A minibinder against a patatin-like phospholipase family protein

An isoleucine sits on a loop of this target, a patatin-like phospholipase family protein from Actinomycetota, and the starting minibinder laid its first helix across it. All structures and changes in binding here were predicted, and none was measured.

Target sequence: MSNTLVLAGGGVTGIAWEIGVLLGLRDEGVDLATRAHRVIGTSAGSVVGAQLLGGPDLEHLFASQVADEHHELKPELDLDLLVTVFGLMVDGGTTSDDQRRHIGDLALGAATVDEATRRRVIEHRLSGIDWPDRDLVITAIDAHTGEFVTWTKNSGVSLVDAVASSCAVPGVWPCVTIGGRRYYDGGLRNGANAFLAEGSDDVVVIAPRIGGPSPAIDAEVERLRSTAPTVRYIQSDEDTARAVGINTLDPDFRRPAAEHGRRQGRRAAALFH

Starting binder: MSKELKKFFLYILLLLMRRYDYLMGSSSSGSSSGEYKKGNTYVYNGPPKPNLSEEEKEEERKIFREQLEILLKLIRKNK

Computed backbone of the complex, before any changes:
Amino acid sequence: MSNTLVLAGGGVTGIAWEIGVLLGLRDEGVDLATRAHRVIGTSAGSVVGAQLLGGPDLEHLFASQVADEHHELKPELDLDLLVTVFGLMVDGGTTSDDQRRHIGDLALGAATVDEATRRRVIEHRLSGIDWPDRDLVITAIDAHTGEFVTWTKNSGVSLVDAVASSCAVPGVWPCVTIGGRRYYDGGLRNGANAFLAEGSDDVVVIAPRIGGPSPAIDAEVERLRSTAPTVRYIQSDEDTARAVGINTLDPDFRRPAAEHGRRQGRRAAALFH
Amino acid sequence: MSKELKKFFLYILLLLMRRYDYLMGSSSSGSSSGEYKKGNTYVYNGPPKPNLSEEEKEEERKIFREQLEILLKLIRKNK
Repeated sequence: MSNTLVLAGGGVTGIAWEIGVLLGLRDEGVDLATRAHRVIGTSAGSVVGAQLLGGPDLEHLFASQVADEHHELKPELDLDLLVTVFGLMVDGGTTSDDQRRHIGDLALGAATVDEATRRRVIEHRLSGIDWPDRDLVITAIDAHTGEFVTWTKNSGVSLVDAVASSCAVPGVWPCVTIGGRRYYDGGLRNGANAFLAEGSDDVVVIAPRIGGPSPAIDAEVERLRSTAPTVRYIQSDEDTARAVGINTLDPDFRRPAAEHGRRQGRRAAALFH
Repeated sequence: MSKELKKFFLYILLLLMRRYDYLMGSSSSGSSSGEYKKGNTYVYNGPPKPNLSEEEKEEERKIFREQLEILLKLIRKNK
């Protein structure tokens, strides 16, 4: 039996919420880190996947999310670009290669902090973690071709670069240079990329639903039901949405995100009975 | 654009996205745990979702697209 854990995007509050959910499940005897044979991480989910499999214990990760001290940057958002990009994604499905090429053009032209500055934040989140000896799949998009790509321990790409590329939200963070090519956030294909779990016997999808189109995620989860004997889908609940607010990039909301995630994770353990 | 106006436009964008996300979530991914197709188990833990038809979903996509276009024009006019 193969078990796949899918961790979706959701900014800094998504990271906090997902860590909370994973710990809350473990509070009730459901240890997804031990169960999973494969972890698929997109954006925030790539950070969480790397930390879950290669980092300190979940209690330590949770403590870091509820602490006041952090090293997150607050980007100055390009509203014109953000509205334009979300407009390209309004049709509700997984984006096409053409749409992703168009997004790539916008991302490459955007004014952001430099790659090195952003890379240091990702390095800090990972705290010296390298690729675990586990099946971790991290998603990104080629900014020039729009091609969807995956990084693994065998890709010849450092974990920091893989996660940085997966978190490179167009118009927020710089595209990441890997092997002479530029990459951006894999969530611009689909917030979870749950299709990568096709062929698994048991799929758990954890998707913070905090600002952004979730219909594409729902559609891929629905398709998994035809191929996987068991699919469990956990999205942030209404209590979480009220507590976290709407700006998933605001690190001031990490504590309520993590705390509500933990409470929800404890309740969601019932799904595993 | 002033900082205050930028914050207002950001707030409007995020509210539009939250409304769209709420409305467009699939009820087929809902908590109907009683009927499993061909022995498959599906369970969902998350907010309740409206059960929109495909036609209603298409109308909501059109509305959201129009809302974003209006917002974009306002942002550009105030640059």

That isoleucine was target I246. Both binder helices also met a largely nonpolar stretch from target L77 to V90, while a short binder strand paired with the target strand spanning V231 to Q235. Each trial mutated the current lead, initially the starting binder.

1. N to I at binder position 40 and Y to E at 42 left predicted binding about unchanged. In the loop before the strand, I40 traded hydrogen bonds to the target backbone for packing on target R225. Strand residue 42 stopped packing on target R225 and V231, suggesting those contacts were dispensable or compensated.

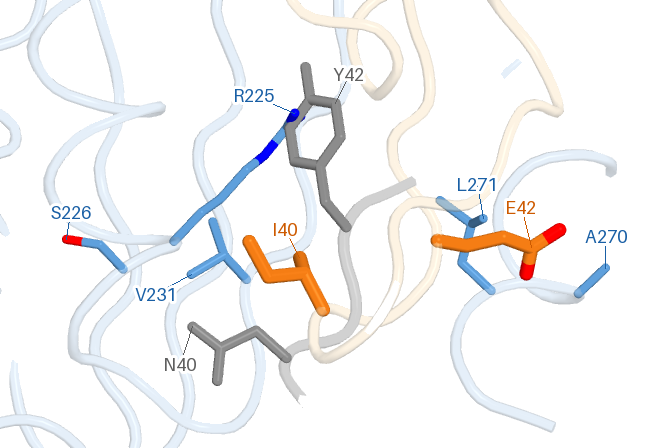
N to I at 40 and Y to E at 42 near target R225, V231 and L271, with old side chains gray (overlaid on the new pose), new ones orange and target residues blue. These views use one predicted model apiece and draw its polar contacts as dashes; the text counts only contacts that most of the models share.

2. With L to E at position 14 and G to E at 46, the predicted effect was strongly negative. In the first helix, E14 still touched target I246 and hydrogen-bonded to the N247 backbone, but binder L15 and R18 lost I246. A carboxylate probably suited this nonpolar spot poorly, although loop residue E46, which only grazed target Q235, may have contributed.

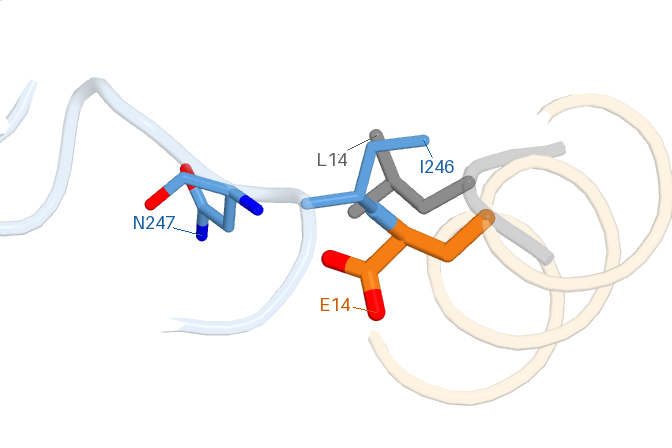
L to E at 14, beside target I246 and N247.

3. D to P at position 21 and R to Y at 61 gave a design predicted to bind far more weakly, with no reliable placement on the target. First-helix D21 had formed a salt bridge with target R209 and hydrogen bonds with S214, while second-helix R61 had rested on target D91. Proline lacks the charge and disrupts helices, a plausible but unisolated cause.

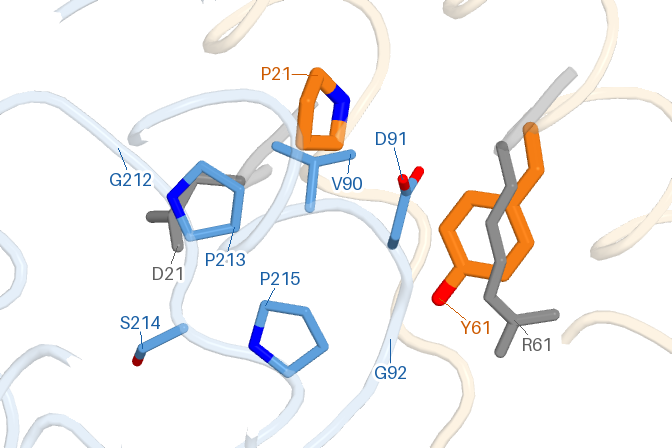
D to P at 21 and R to Y at 61, with target V90, D91 and G212 to P215.

4. The predicted effect of T to A at position 41 and Y to F at 44 was negative. At the strand's entrance, residue 41 lost its backbone hydrogen bonds to target P229 and V231. F44, lacking the hydroxyl, instead paired through its backbone with target Y233 and Q235, suggesting that the strand had slipped.

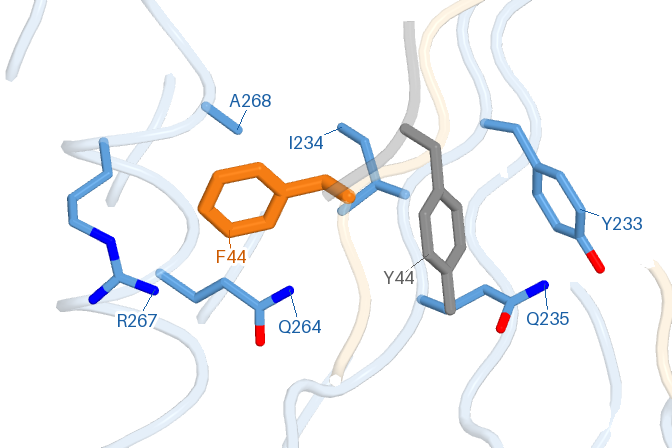
Y to F at 44 near target Y233, I234 and Q235, with the old binder overlaid on the new pose.

5. N to L at position 40, together with I to W at 75, was predicted to weaken binding greatly. L40 packed on target V231. In the second helix, W75 kept target L79 but lost D80, while binder K6 and L10 lost L79 and binder L68 lost F86. Since position 40 had tolerated isoleucine, crowding by tryptophan seemed the likelier cause.

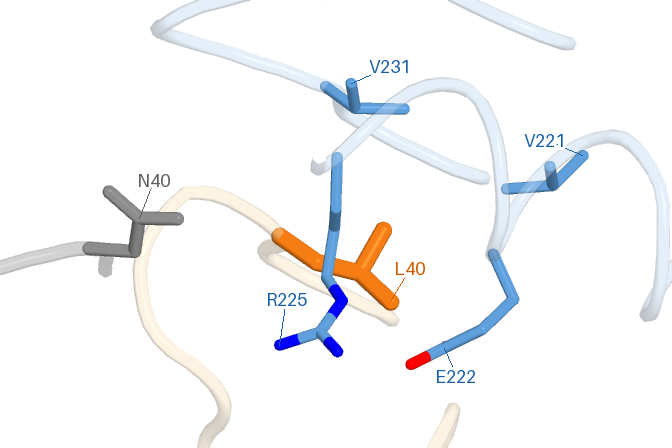
N to L at 40 near target R225 and V231, with the old binder overlaid on the new pose.

6. S to P at position 29 and Y to I at 44 had a roughly neutral predicted effect. Loop residue 29 had hardly touched the target. I44 paired with the backbone of target Y233 and Q235 and packed on I234, A268 and L271, while binder T41 lost its V231 pairing. A rearranged strand was thus not always costly.

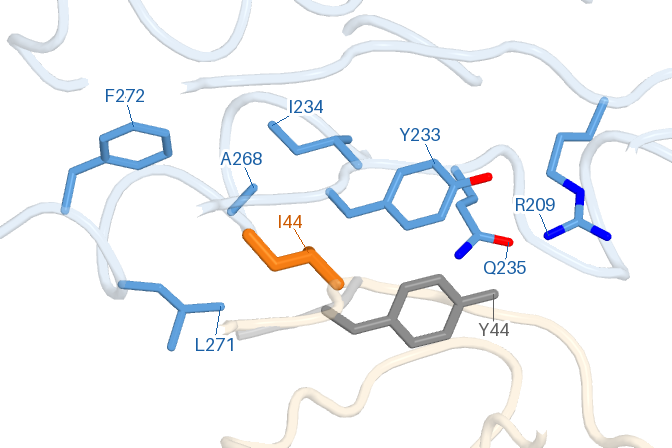
Y to I at 44, among target Y233, I234, Q235, A268 and L271.

7. After L to M at position 13 and K to I at 79, the binder was predicted to bind more weakly. First-helix M13 touched target L82 and V83 but no longer F86, which binder L68 also lost. At the C terminus, isoleucine could not maintain the salt bridge to target D80. Either loss could have mattered.

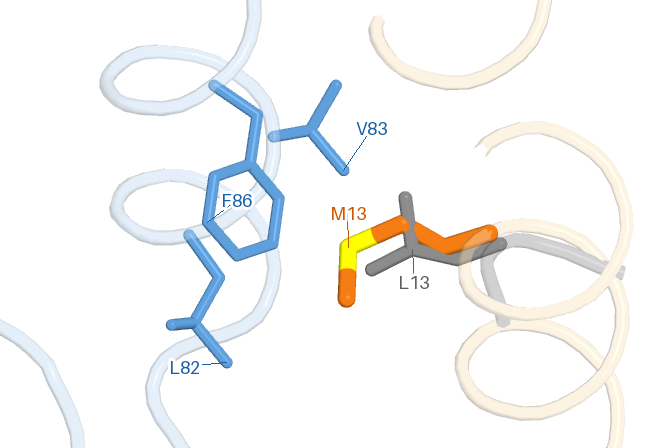
L to M at 13, with target L82, V83 and F86.

8. V to R at position 43 and P to H at 47 had a negative predicted effect. V43 had paired with the backbone of target V231 and Y233 and packed on R232 and L271. In a shifted pose, R43 gave up that pairing and formed a salt bridge with target D218, apparently a poor exchange. Loop residue H47 left target Q235 and only brushed E238.

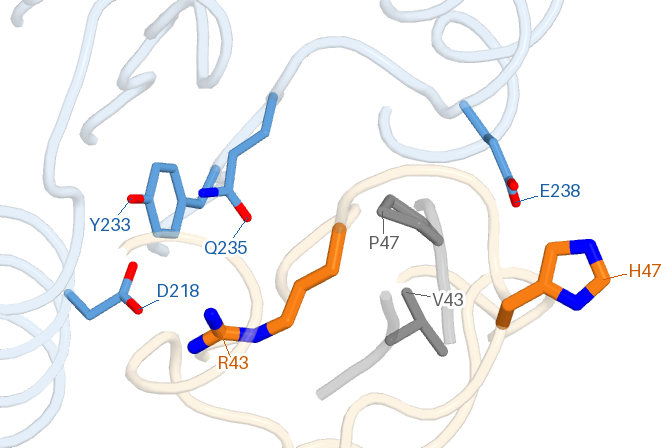
V to R at 43 and P to H at 47 near target D218, Y233, Q235 and E238, with the old binder overlaid on the new pose.

9. Combining L to E at position 14 with V to R at 43 also gave weaker predicted binding. E14 kept target I246 but lost N247. R43 again abandoned the strand pairing for target D218, now also approaching the like-charged R209. The drop was smaller than in trial 2, so E14 alone may not explain that earlier result.

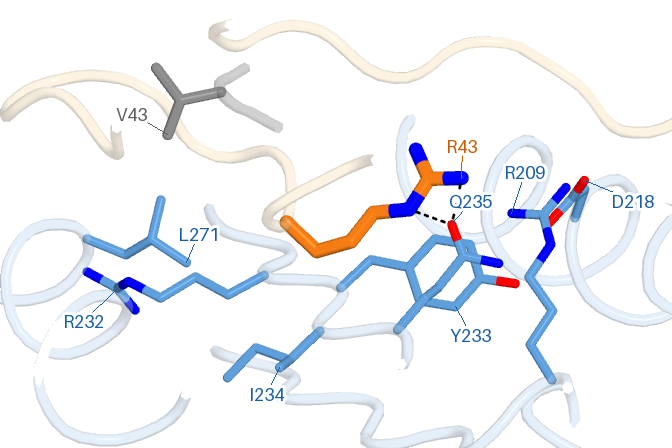
V to R at 43 near target R209, D218, Y233 and Q235, with the old binder overlaid on the new pose.

10. For R to K at position 65 and I to K at 75, the predicted effect was large and negative. Second-helix K65 preserved the contacts with target V90 and D91, and K75 gained a salt bridge to target D80. However, binder L68, L71 and R76 lost packing on target F86, V83 and D80 respectively. As with tryptophan, replacing I75 appeared to unsettle its neighbors.

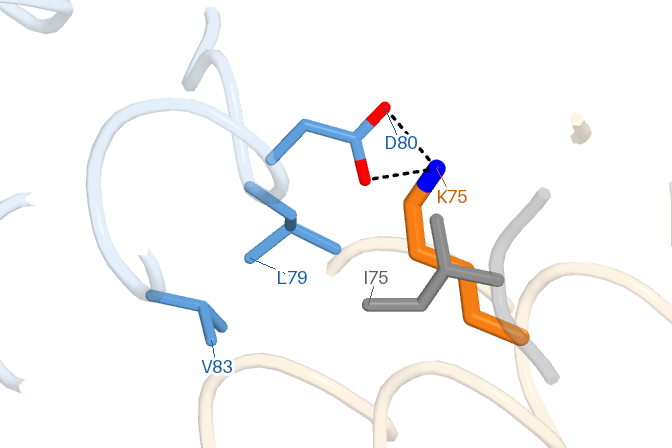
I to K at 75, beside target L79, D80 and V83.

11. Y to L at position 44 and R to N at 65 produced a binder predicted to bind much more weakly. L44 rearranged much as isoleucine had, although without pairing to target Q235. The short, neutral N65 lost the salt bridge to target D91 and barely reached V90, which may explain the poorer outcome than in trial 6.

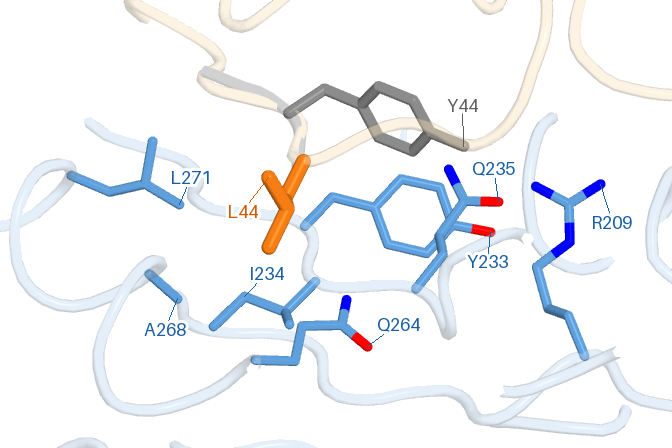
Y to L at 44, among target Y233, I234, Q264 and A268.

12. With S to H at position 28 and P to I at 47, the design was predicted to bind more tightly. Loop residue 28 made no lasting target contact before or after. Just beyond the strand, I47 packed on target D237 and E238, where proline had met Q235. Its branched side chain may have fitted better, though its effect was not isolated. This became the current lead.

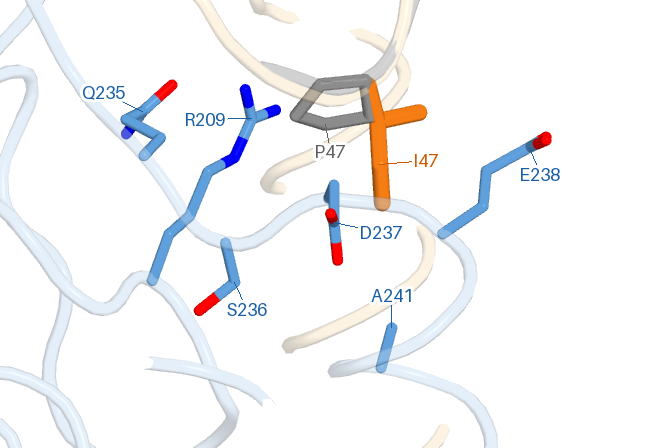
P to I at 47, near target Q235, D237 and E238.

13. G to K at position 25 and L to M at 68 had a strongly negative predicted effect. Loop residue K25 hydrogen-bonded to target Q235 but brought positive charge near R209, and binder T41 lost its strand pairing. Second-helix M68 kept target V83 but lost F86. Repulsion, lost glycine flexibility and looser packing were all possible causes.

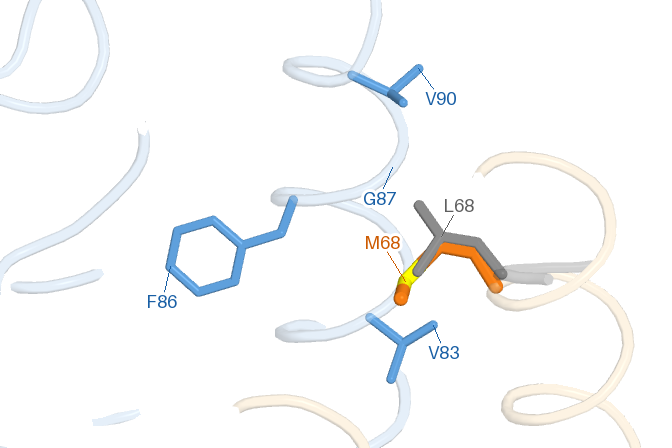
L to M at 68, with target V83, F86 and V90.

14. The design carrying L to W at position 15 and N to R at 45 was predicted to bind more weakly. Despite its size, first-helix W15 scarcely touched target I246, on which leucine had packed. N45 had paired with target Y233 and Q235 and hydrogen-bonded to Q264, whereas R45 held no stable contact. Binder T41 also came unpaired, suggesting disruption along the strand.

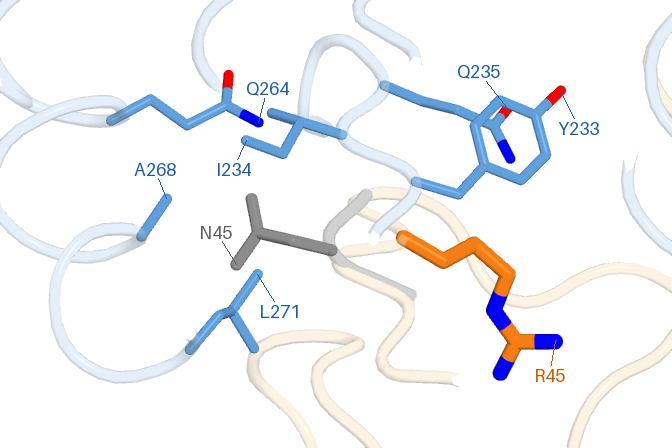
N to R at 45, near target Y233, Q235, Q264 and L271.

15. Y to Q at position 22 and R to N at 61 reduced predicted binding. First-helix residue 22 only grazed target R209 in either form. R61 had packed on target V90 and D91 and hydrogen-bonded to the D91 backbone, a reach asparagine apparently could not match. Binder R65 and L68 also lost packing on target V90 and F86 respectively.

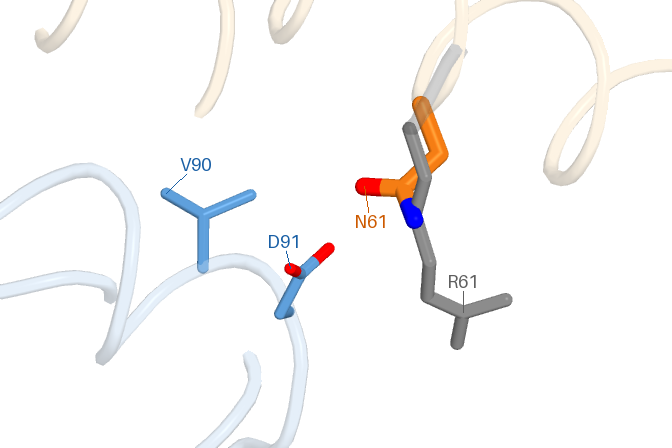
R to N at 61, beside target V90 and D91.

16. L to Y at position 10 and Y to R at 22 made little difference to predicted binding. First-helix Y10 packed on target L77 and L79 as leucine had, suggesting room for a ring. R22 gained a salt bridge to target E238, perhaps offset by lost packing at binder positions 41, 42 and 44.

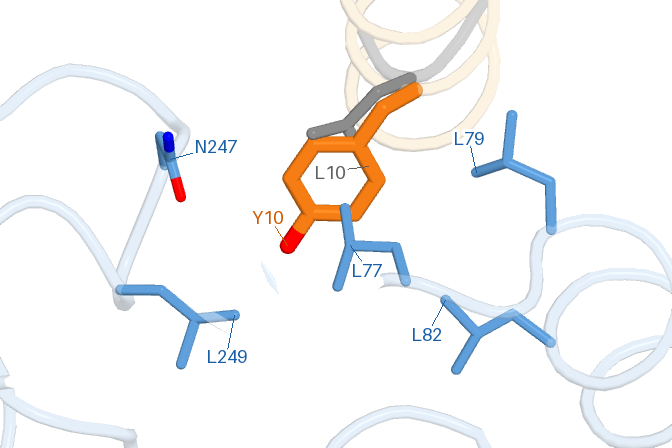
L to Y at 10, near target L77, L79 and L82.

17. The predicted effect of S to N at position 31 and K to R at 49 was positive. Loop residue 31 had no persistent target contact in either form. Loop residue R49 kept the hydrogen bond to target Q235 but lost lysine's salt bridge to D218 and lay near the like-charged R209. Binder M17 and S26 gained packing on target P213 and D218, but the contacts did not clearly explain the improvement. Both mutations were kept.

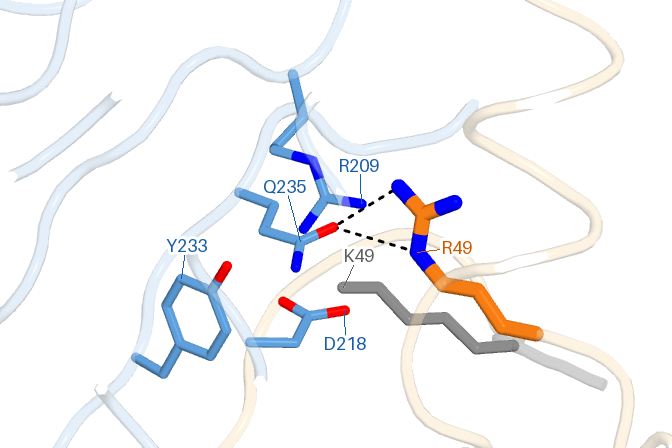
K to R at 49, with target R209, D218, Y233 and Q235.

The best design came from trial 17 and carried H28, N31, I47 and R49. It was predicted to bind far more tightly than the starting binder, with a confidently modelled interface.

Final binder: MSKELKKFFLYILLLLMRRYDYLMGSSHSGNSSGEYKKGNTYVYNGIPRPNLSEEEKEEERKIFREQLEILLKLIRKNK

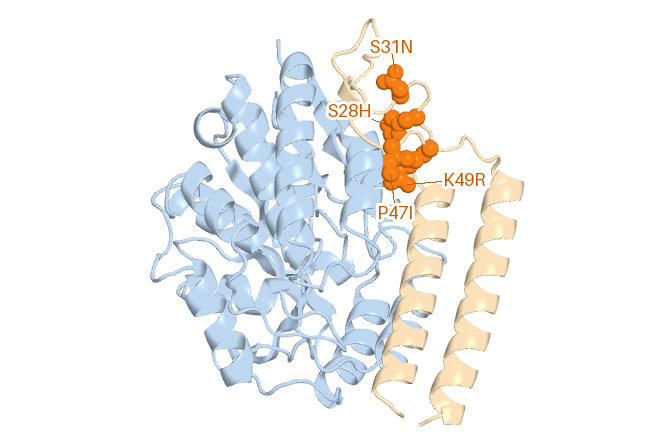
The final complex, with the target pale blue, the binder pale orange and side chains that differ from the start as orange spheres.

Every trial changed two residues, so preferences at single positions remain inferences. The predictions favored medium-sized aliphatic side chains on the target's nonpolar patches: binder L13, L68 and I75 against target L79, V83 and F86, and binder L14 and L15 against target I246. Every design that lost the contact between binder L68 and target F86 was predicted to bind more weakly.

They also favored an intact strand pairing through binder V43 and N45, followed by isoleucine at 47 and arginine at 49. Around the edges, they supported binder D21 facing target R209, long basic side chains at 61 and 65 near target D91, and binder K79 facing target D80. Positions 10, 40, 42 and 44 tolerated some substitutions.

The predictions argued against charge at binder positions 14, 25, 43, 45 and 75, tryptophan at 15 or 75, and proline at 21. A new salt bridge did not appear to repay lost packing or backbone pairing.